Scientist: The target is a bacterial acyl carrier protein: MISDRELEKKILNVLEEEFELDPEDLKPEANLYEDLGLDSLDAVDMVVALEKAFGMKFTNQEALREVRTIADLFKLLKEIRDANIDAVSKNSSS

The starting nanobody, numbered sequentially along its chain, is: QVQLVESGGGLVQPGGSLRLSCAASGSTSSDDPRGWYRQAPGKQRELVAHIVSFGLIIYADSVKGRFTISRDNAKNTVYLQMNSLKPEDTAVYYCNELRTIDTGGGFGTRTVVESWGQGTQVTVSS

Folding the sequences together gives this model.
Amino acid sequence: MISDRELEKKILNVLEEEFELDPEDLKPEANLYEDLGLDSLDAVDMVVALEKAFGMKFTNQEALREVRTIADLFKLLKEIRDANIDAVSKNSSS
Amino acid sequence: QVQLVESGGGLVQPGGSLRLSCAASGSTSSDDPRGWYRQAPGKQRELVAHIVSFGLIIYADSVKGRFTISRDNAKNTVYLQMNSLKPEDTAVYYCNELRTIDTGGGFGTRTVVESWGQGTQVTVSS
């Protein structure tokens, strides 16, 4: 089970490595586009990188255009983790 | 408080189709995550499909390409279209709604299950 801290670090690492961003700029309130300078092509690359990092495939990637901040990403990935305990970590057991 | 009622389960042959419905009543939001889970005898409940924030949809790997989740906000209803059913899909199917709450410290959030339905049986057998 990935903790909140570990999940948040994993998201920030994806952003930092994929877009060569300064870790000091990666604050929860930072807007991905207006503050961090990503464009629409970067948004596609971000989705692919997140899918790879978390071992998942988003069916309707267009919905991610409503994700604006790093905090939005935290909320979203925590919801996915909480919805499926094994989606971001290990297989379930009974 | 939200009340969820599942329907649409039944007995079907392998390769068949079923459509499950999850009607919600009470206080609900079109942005709150809603999803489908299943529990087979002797196993833990597992995720099948979920609509989360921003309308993003996720599926369990075992059902991708076969199951489709959808939402009708006007009816407060979430659907699960199940095609190409297999015996391993046999389970009681539950729907839920998650609620996002703020935790301490800035923009911290987490989710809790707001409500579960009572479940509907799906049996896939020849």

Where do they meet?

Colleague: Mainly at the target's helical stretch around Leu76, Glu79, Ile80 and Ala83, and the neighboring loop carrying Phe58, Thr59 and Asn60. The nanobody's CDR2 reaches both, while CDR3 lies along the helix. All structures and outcomes here are computed predictions, with no assay behind them.

Scientist: The first candidate has aspartate in place of Ser53 and methionine in place of Phe54 in CDR2, plus serine in place of Thr109 in CDR3. How does it fare?

Colleague: It ranks worse than the start and docks differently. Ser53 hydrogen-bonded to the target's Glu79, whereas Asp53 sits against target Lys57, near the like-charged Glu51. Met54 loses phenylalanine's packing on target Glu66, Val67, Asp72 and Leu76, and Ser109 gives up a backbone bond to target Lys78. Aspartate may be unwelcome beside a glutamate, but the three effects can't be separated.

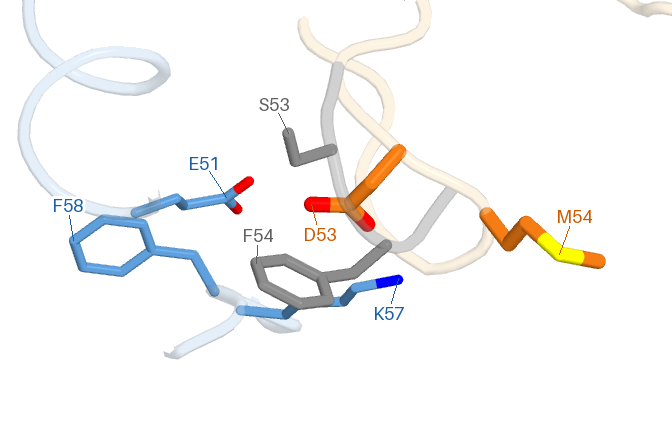
Aspartate in place of Ser53 and methionine in place of Phe54 near target Glu51, Lys57 and Phe58, with old side chains gray, new ones orange and target residues blue. Each close-up shows one of several predicted models, with close polar atoms joined by dashes; some don't hold up in repeat predictions, and the text doesn't count them.

Scientist: What about isoleucine in place of Val52, glutamine in place of Phe54 and valine in place of Ile57, all in CDR2?

Colleague: That scores below the start, again in another pose. Val52 rested on the target's Leu76, Glu79 and Ile80, while Ile52 meets target Val48. Gln54 finds no lasting partner, and Val57 lacks the backbone bond to target Asn60. Losing the aromatic ring may contribute.

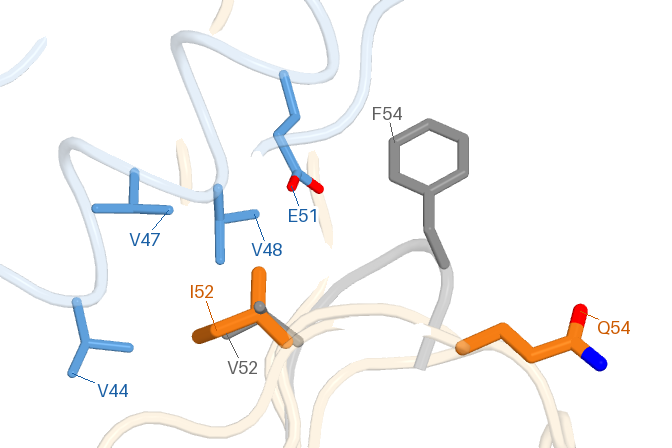
Isoleucine in place of Val52 and glutamine in place of Phe54, with target Val44, Val47, Val48 and Glu51.

Scientist: And leucine in place of Val52, leucine in place of Phe54 and arginine in place of Gly55?

Colleague: It is a far poorer predicted binder, with no reliable placement to examine. Gly55 bonded through its backbone to the target's Asn60, and arginine might crowd that turn, though either leucine could also be responsible.

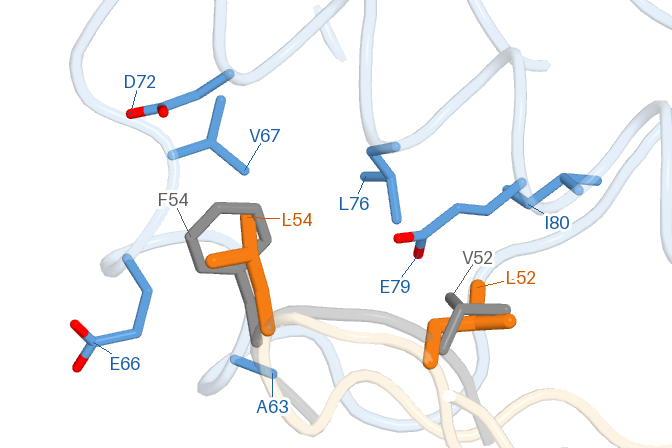
Leucine in place of both Val52 and Phe54, with target Val67, Leu76, Glu79 and Ile80.

Scientist: What does valine in place of Thr109 do alone?

Colleague: It ranks worse. The backbone bond to the target's Lys78 disappears, and in a different pose Val109 lies against target Ala49, Lys52 and Ala53. Valine matches threonine's shape without the hydroxyl, but it could make the same backbone bond, so the contacts don't explain the move.

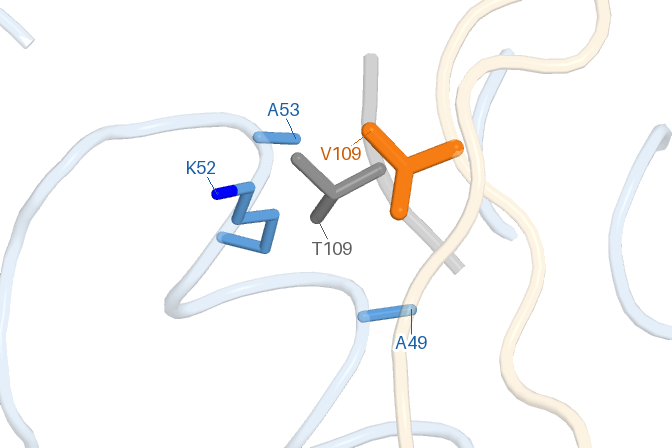
Valine in place of Thr109, with target Ala49, Lys52 and Ala53.

Scientist: How about proline in place of Val52?

Colleague: It scores far below the start, and its docking is uncertain. Valine covered the target's Leu76, Glu79 and Ile80. Proline restricts the backbone and lacks an amide hydrogen, so it plausibly distorts the strand leading into the CDR2 turn.

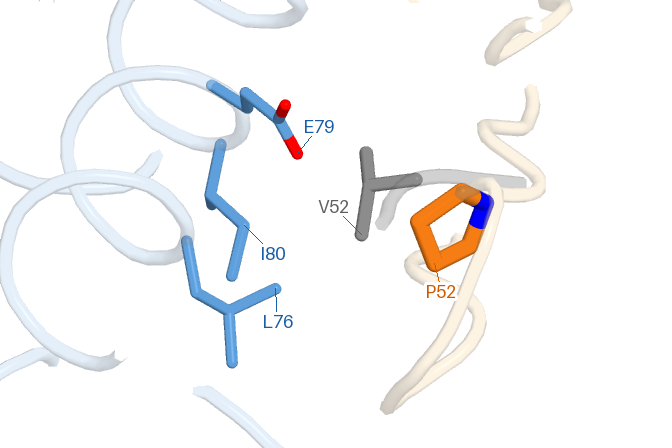
Proline in place of Val52, overlaid on the earlier pose beside target Leu76, Glu79 and Ile80.

Scientist: Suppose we take serine in place of Pro33 in CDR1, with proline in place of Thr100 and glycine in place of Phe107 in CDR3?

Colleague: That gives a poorer predicted binder, and the pose shifts. Pro33 touched the target's Glu79, Thr100 hydrogen-bonded to it and packed on target Lys75, and Phe107 covered target Pro28. None of the replacements holds a contact. A new salt bridge from the nanobody's Arg110 to target Asp82 apparently cannot compensate.

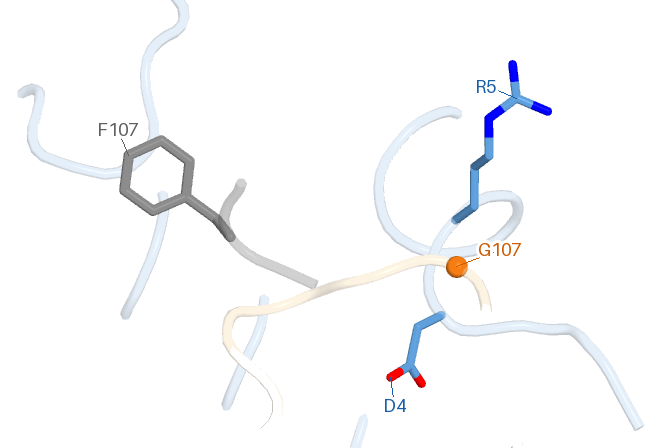
Glycine in place of Phe107, with target Asp4 and Arg5.

Scientist: What happens with asparagine in place of Asp32 in CDR1, and tyrosine in place of Phe107 and leucine in place of Glu114 in CDR3?

Colleague: It ranks better and becomes the best design so far, with all three carried forward. Position 32 stays off the target, Tyr107 still covers target Pro28, and Leu114 reaches target Asp86, where glutamate had no steady contact. The nanobody's Arg110 also pairs with target Asp82, although its Ile58 and Thr111 lose some packing. Removing two negative charges may suit this acidic target, but no single mutation can be credited.

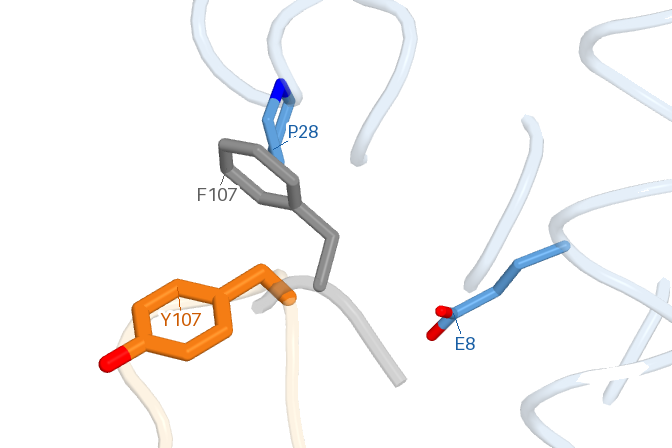
Tyrosine in place of Phe107, with target Glu8 and Pro28.

Scientist: From there, what about arginine in place of Ile58 in CDR2?

Colleague: It ranks far worse. Ile58 only grazed the target's Ile80, yet Arg58 ends up against target Asp39 in a different pose. The original, hydrophobic surroundings probably accommodate a long charged side chain poorly.

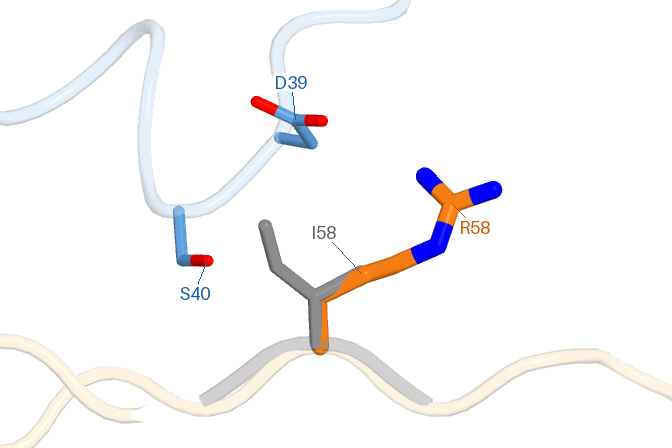
Arginine in place of Ile58, with target Asp39 and Ser40.

Scientist: And threonine in place of Ser53?

Colleague: It scores below the best design so far. Thr53 adds packing on the target's Lys75, Leu76 and Glu79 and keeps the backbone bond to Glu79, but loses serine's side-chain bond to it. The nanobody's Val52 and Phe54 also lose target Leu76, suggesting that the extra methyl group disturbs a close fit.

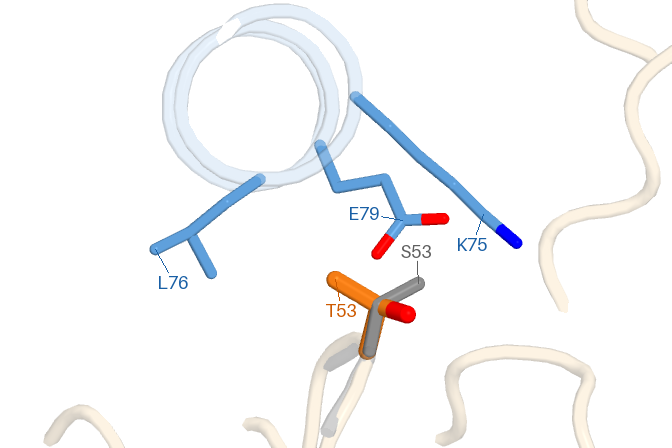
Threonine in place of Ser53, with target Lys75, Leu76 and Glu79.

Scientist: How do tryptophan in place of Ser53, lysine in place of Phe54 and tryptophan in place of Leu114 compare?

Colleague: Together they rank worse, with a shifted pose. Trp53 takes over the target patch that Phe54 covered but lacks serine's side-chain bond to Glu79. Lys54 touches only target Glu66, and Trp114 moves from target Asp86 to Ala87 and Lys90. Supplying a ring from the neighboring position doesn't appear sufficient in this combination.

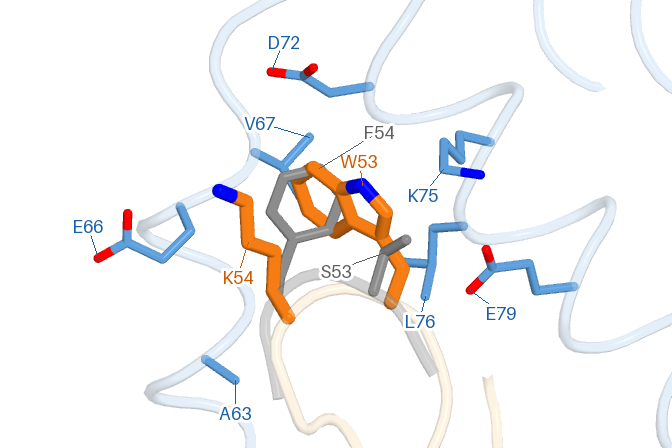
Tryptophan in place of Ser53 and lysine in place of Phe54, with target Glu66, Val67, Asp72, Leu76 and Glu79.

Scientist: What of tyrosine in place of Phe54, along with serine in place of Gly106 and valine in place of Arg110 in CDR3?

Colleague: This is a far poorer predicted binder, without a trustworthy pose. Valine cannot make Arg110's salt bridge to the target's Asp82, and tyrosine adds a hydroxyl where Phe54 packed. Gly106 only brushed target Pro28 and Phe74, but may have lent flexibility. Any of these could matter.

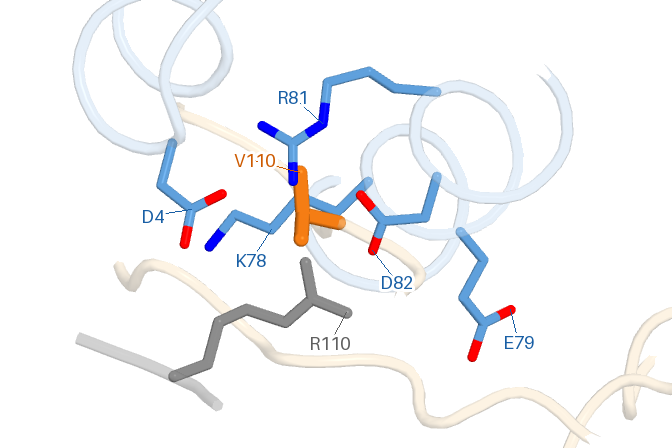
Valine in place of Arg110, overlaid on the earlier pose beside target Lys78, Arg81 and Asp82.

Scientist: And aspartate in place of Gly55, phenylalanine in place of Leu56 and histidine in place of Ile57, in CDR2?

Colleague: That candidate scores far below the best design so far, and no docking is dependable. Gly55 and Ile57 made backbone bonds to the target's Asn60, while Leu56 nestled among target Phe58, Asn60, Leu64 and Leu76. Added bulk might disrupt that arrangement.

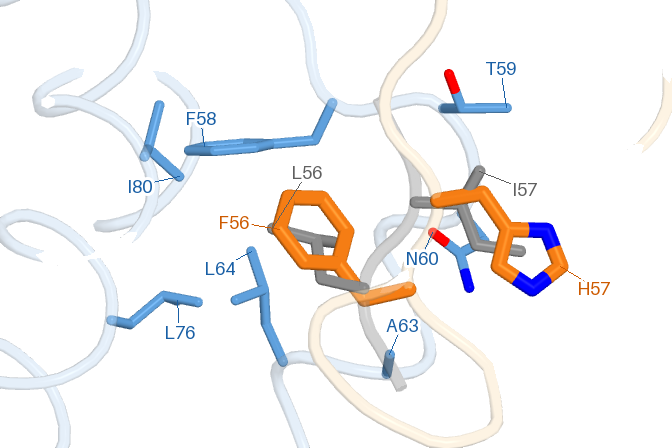
Phenylalanine in place of Leu56 and histidine in place of Ile57, overlaid on the earlier pose beside target Phe58, Asn60, Leu64 and Leu76.

Scientist: What does isoleucine in place of Leu114 change?

Colleague: It ranks about the same, so leucine stays. Ile114 makes lighter contact with the target's Asp86, and the nanobody's Gly108 gains a backbone bond to target Glu8. Close packing at 114 seems dispensable.

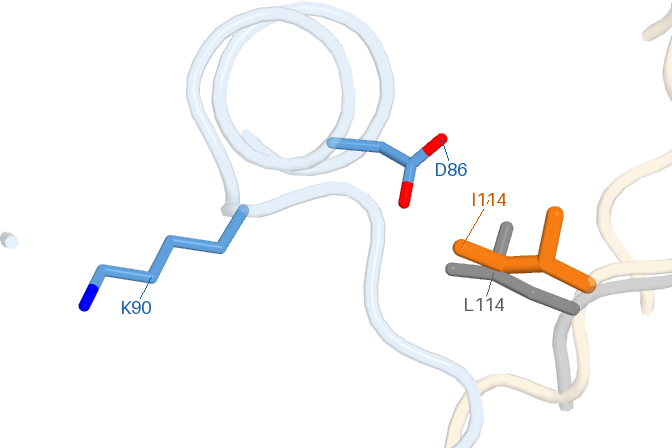
Isoleucine in place of Leu114, with target Asp86 and Lys90.

Scientist: And valine in place of Leu56?

Colleague: It is a better predicted binder and becomes the best design so far. Val56 keeps the target's Phe58, Leu64 and Leu76 while releasing Asn60. The nanobody's Ser53 gains target Lys75, and its Val52 loses target Leu76. A shorter hydrophobic side chain may seat more comfortably, though the contacts alone don't show why.

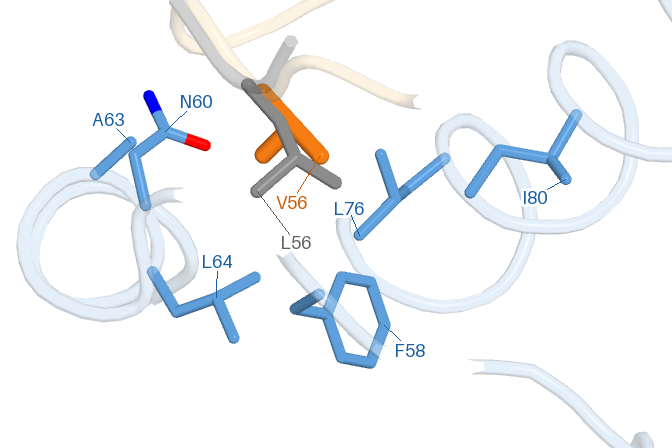
Valine in place of Leu56, with target Phe58, Asn60, Leu64 and Leu76.

Scientist: How about tyrosine in place of Leu98 in CDR3?

Colleague: It scores about level, and isn't kept. Tyr98 preserves leucine's contact with the target's Ala83, packs on target Glu79 and hydrogen-bonds to its backbone, while the nanobody's Arg110 loses target Lys78. A new hydrogen bond may merely replace one with water, which could explain the lack of gain.

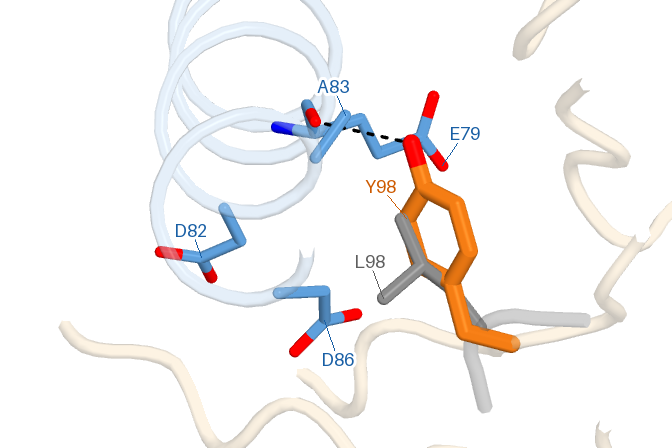
Tyrosine in place of Leu98, with target Glu79, Asp82, Ala83 and Asp86.

Scientist: What happens with phenylalanine in place of Val52?

Colleague: It ranks better and is carried forward. Valine by now touched only the target's Glu79, whereas Phe52 spans target Leu76, Glu79, Ile80, Ala83 and Ile85. The pose shifts, and the nanobody gains a backbone bond from Ile57 to target Thr59 and packing of Val112 on target Asp82. The ring probably covers hydrophobic surface that valine couldn't reach.

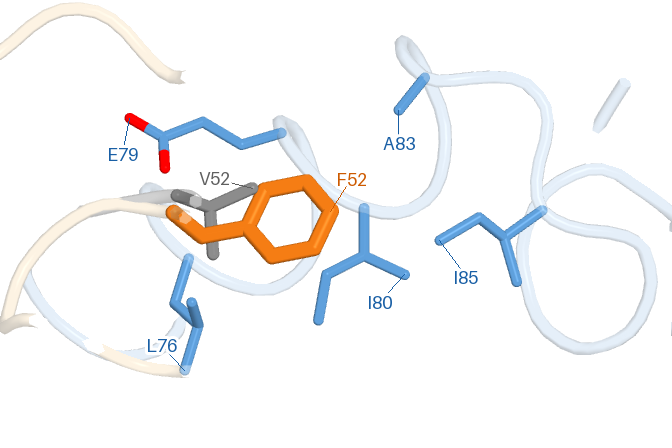
Phenylalanine in place of Val52, with target Leu76, Glu79, Ile80, Ala83 and Ile85.

Scientist: And tyrosine in place of Pro33, leucine in place of Phe52 and proline in place of Ile58?

Colleague: That ranks far worse, and its position on the target is unresolved. It replaces the proline touching the target's Glu79, the broad ring at 52, and the isoleucine lying on target Phe58, Ile80 and Ile85. Lost packing or a distorted strand could each contribute.

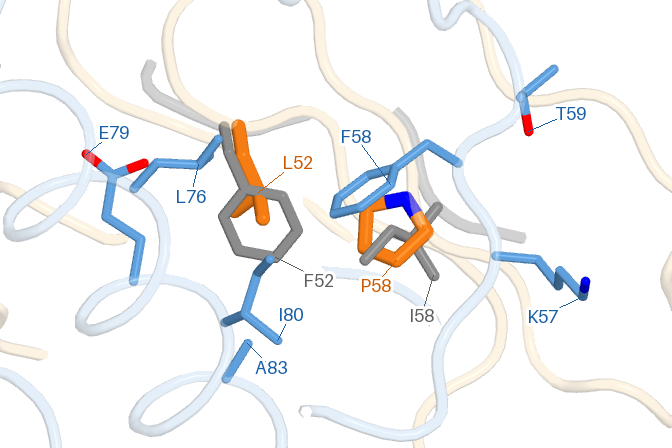
Leucine in place of Phe52 and proline in place of Ile58, with target Phe58, Leu76, Ile80 and Ala83.

Scientist: Which design is best overall?

Colleague: The one combining Asn32, Phe52, Val56, Tyr107 and Leu114. It ranks far better than the start, with a confidently predicted interface: QVQLVESGGGLVQPGGSLRLSCAASGSTSSDNPRGWYRQAPGKQRELVAHIFSFGVIIYADSVKGRFTISRDNAKNTVYLQMNSLKPEDTAVYYCNELRTIDTGGGYGTRTVVLSWGQGTQVTVSS

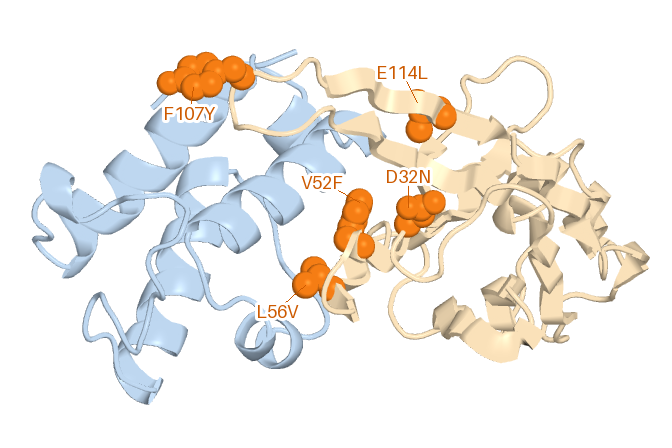
The whole final complex, with the target pale blue, the nanobody pale orange and side chains that differ from the start as orange spheres.

Scientist: So what does this target want from a binder?

Colleague: The predictions favor a hydrophobic CDR2 fitted between the target's helix and loop. That means phenylalanine at 52 over target Leu76, Ile80 and Ile85, compact valine at 56 against target Phe58 and Leu64, and isoleucine at 58. Phe54 covers target Val67 and Leu76, and every candidate replacing it ranks worse, though always alongside other mutations.

Around that core, they favor small Ser53 hydrogen-bonding to target Glu79, and the backbones of Gly55 and Ile57 bonding to the target's Thr59 and Asn60 loop. In CDR3, Arg110 pairs with target Asp4 and Asp82, while positions 98 and 114 tolerate the substitutions tried. Tyr107 and Leu114 make no steady contact in the final model, so neither looks like an anchor.

The predictions argue against proline at 52, arginine at 58, threonine at 53 and valine at 109, and, less certainly, against extra bulk or charge in the CDR2 turn.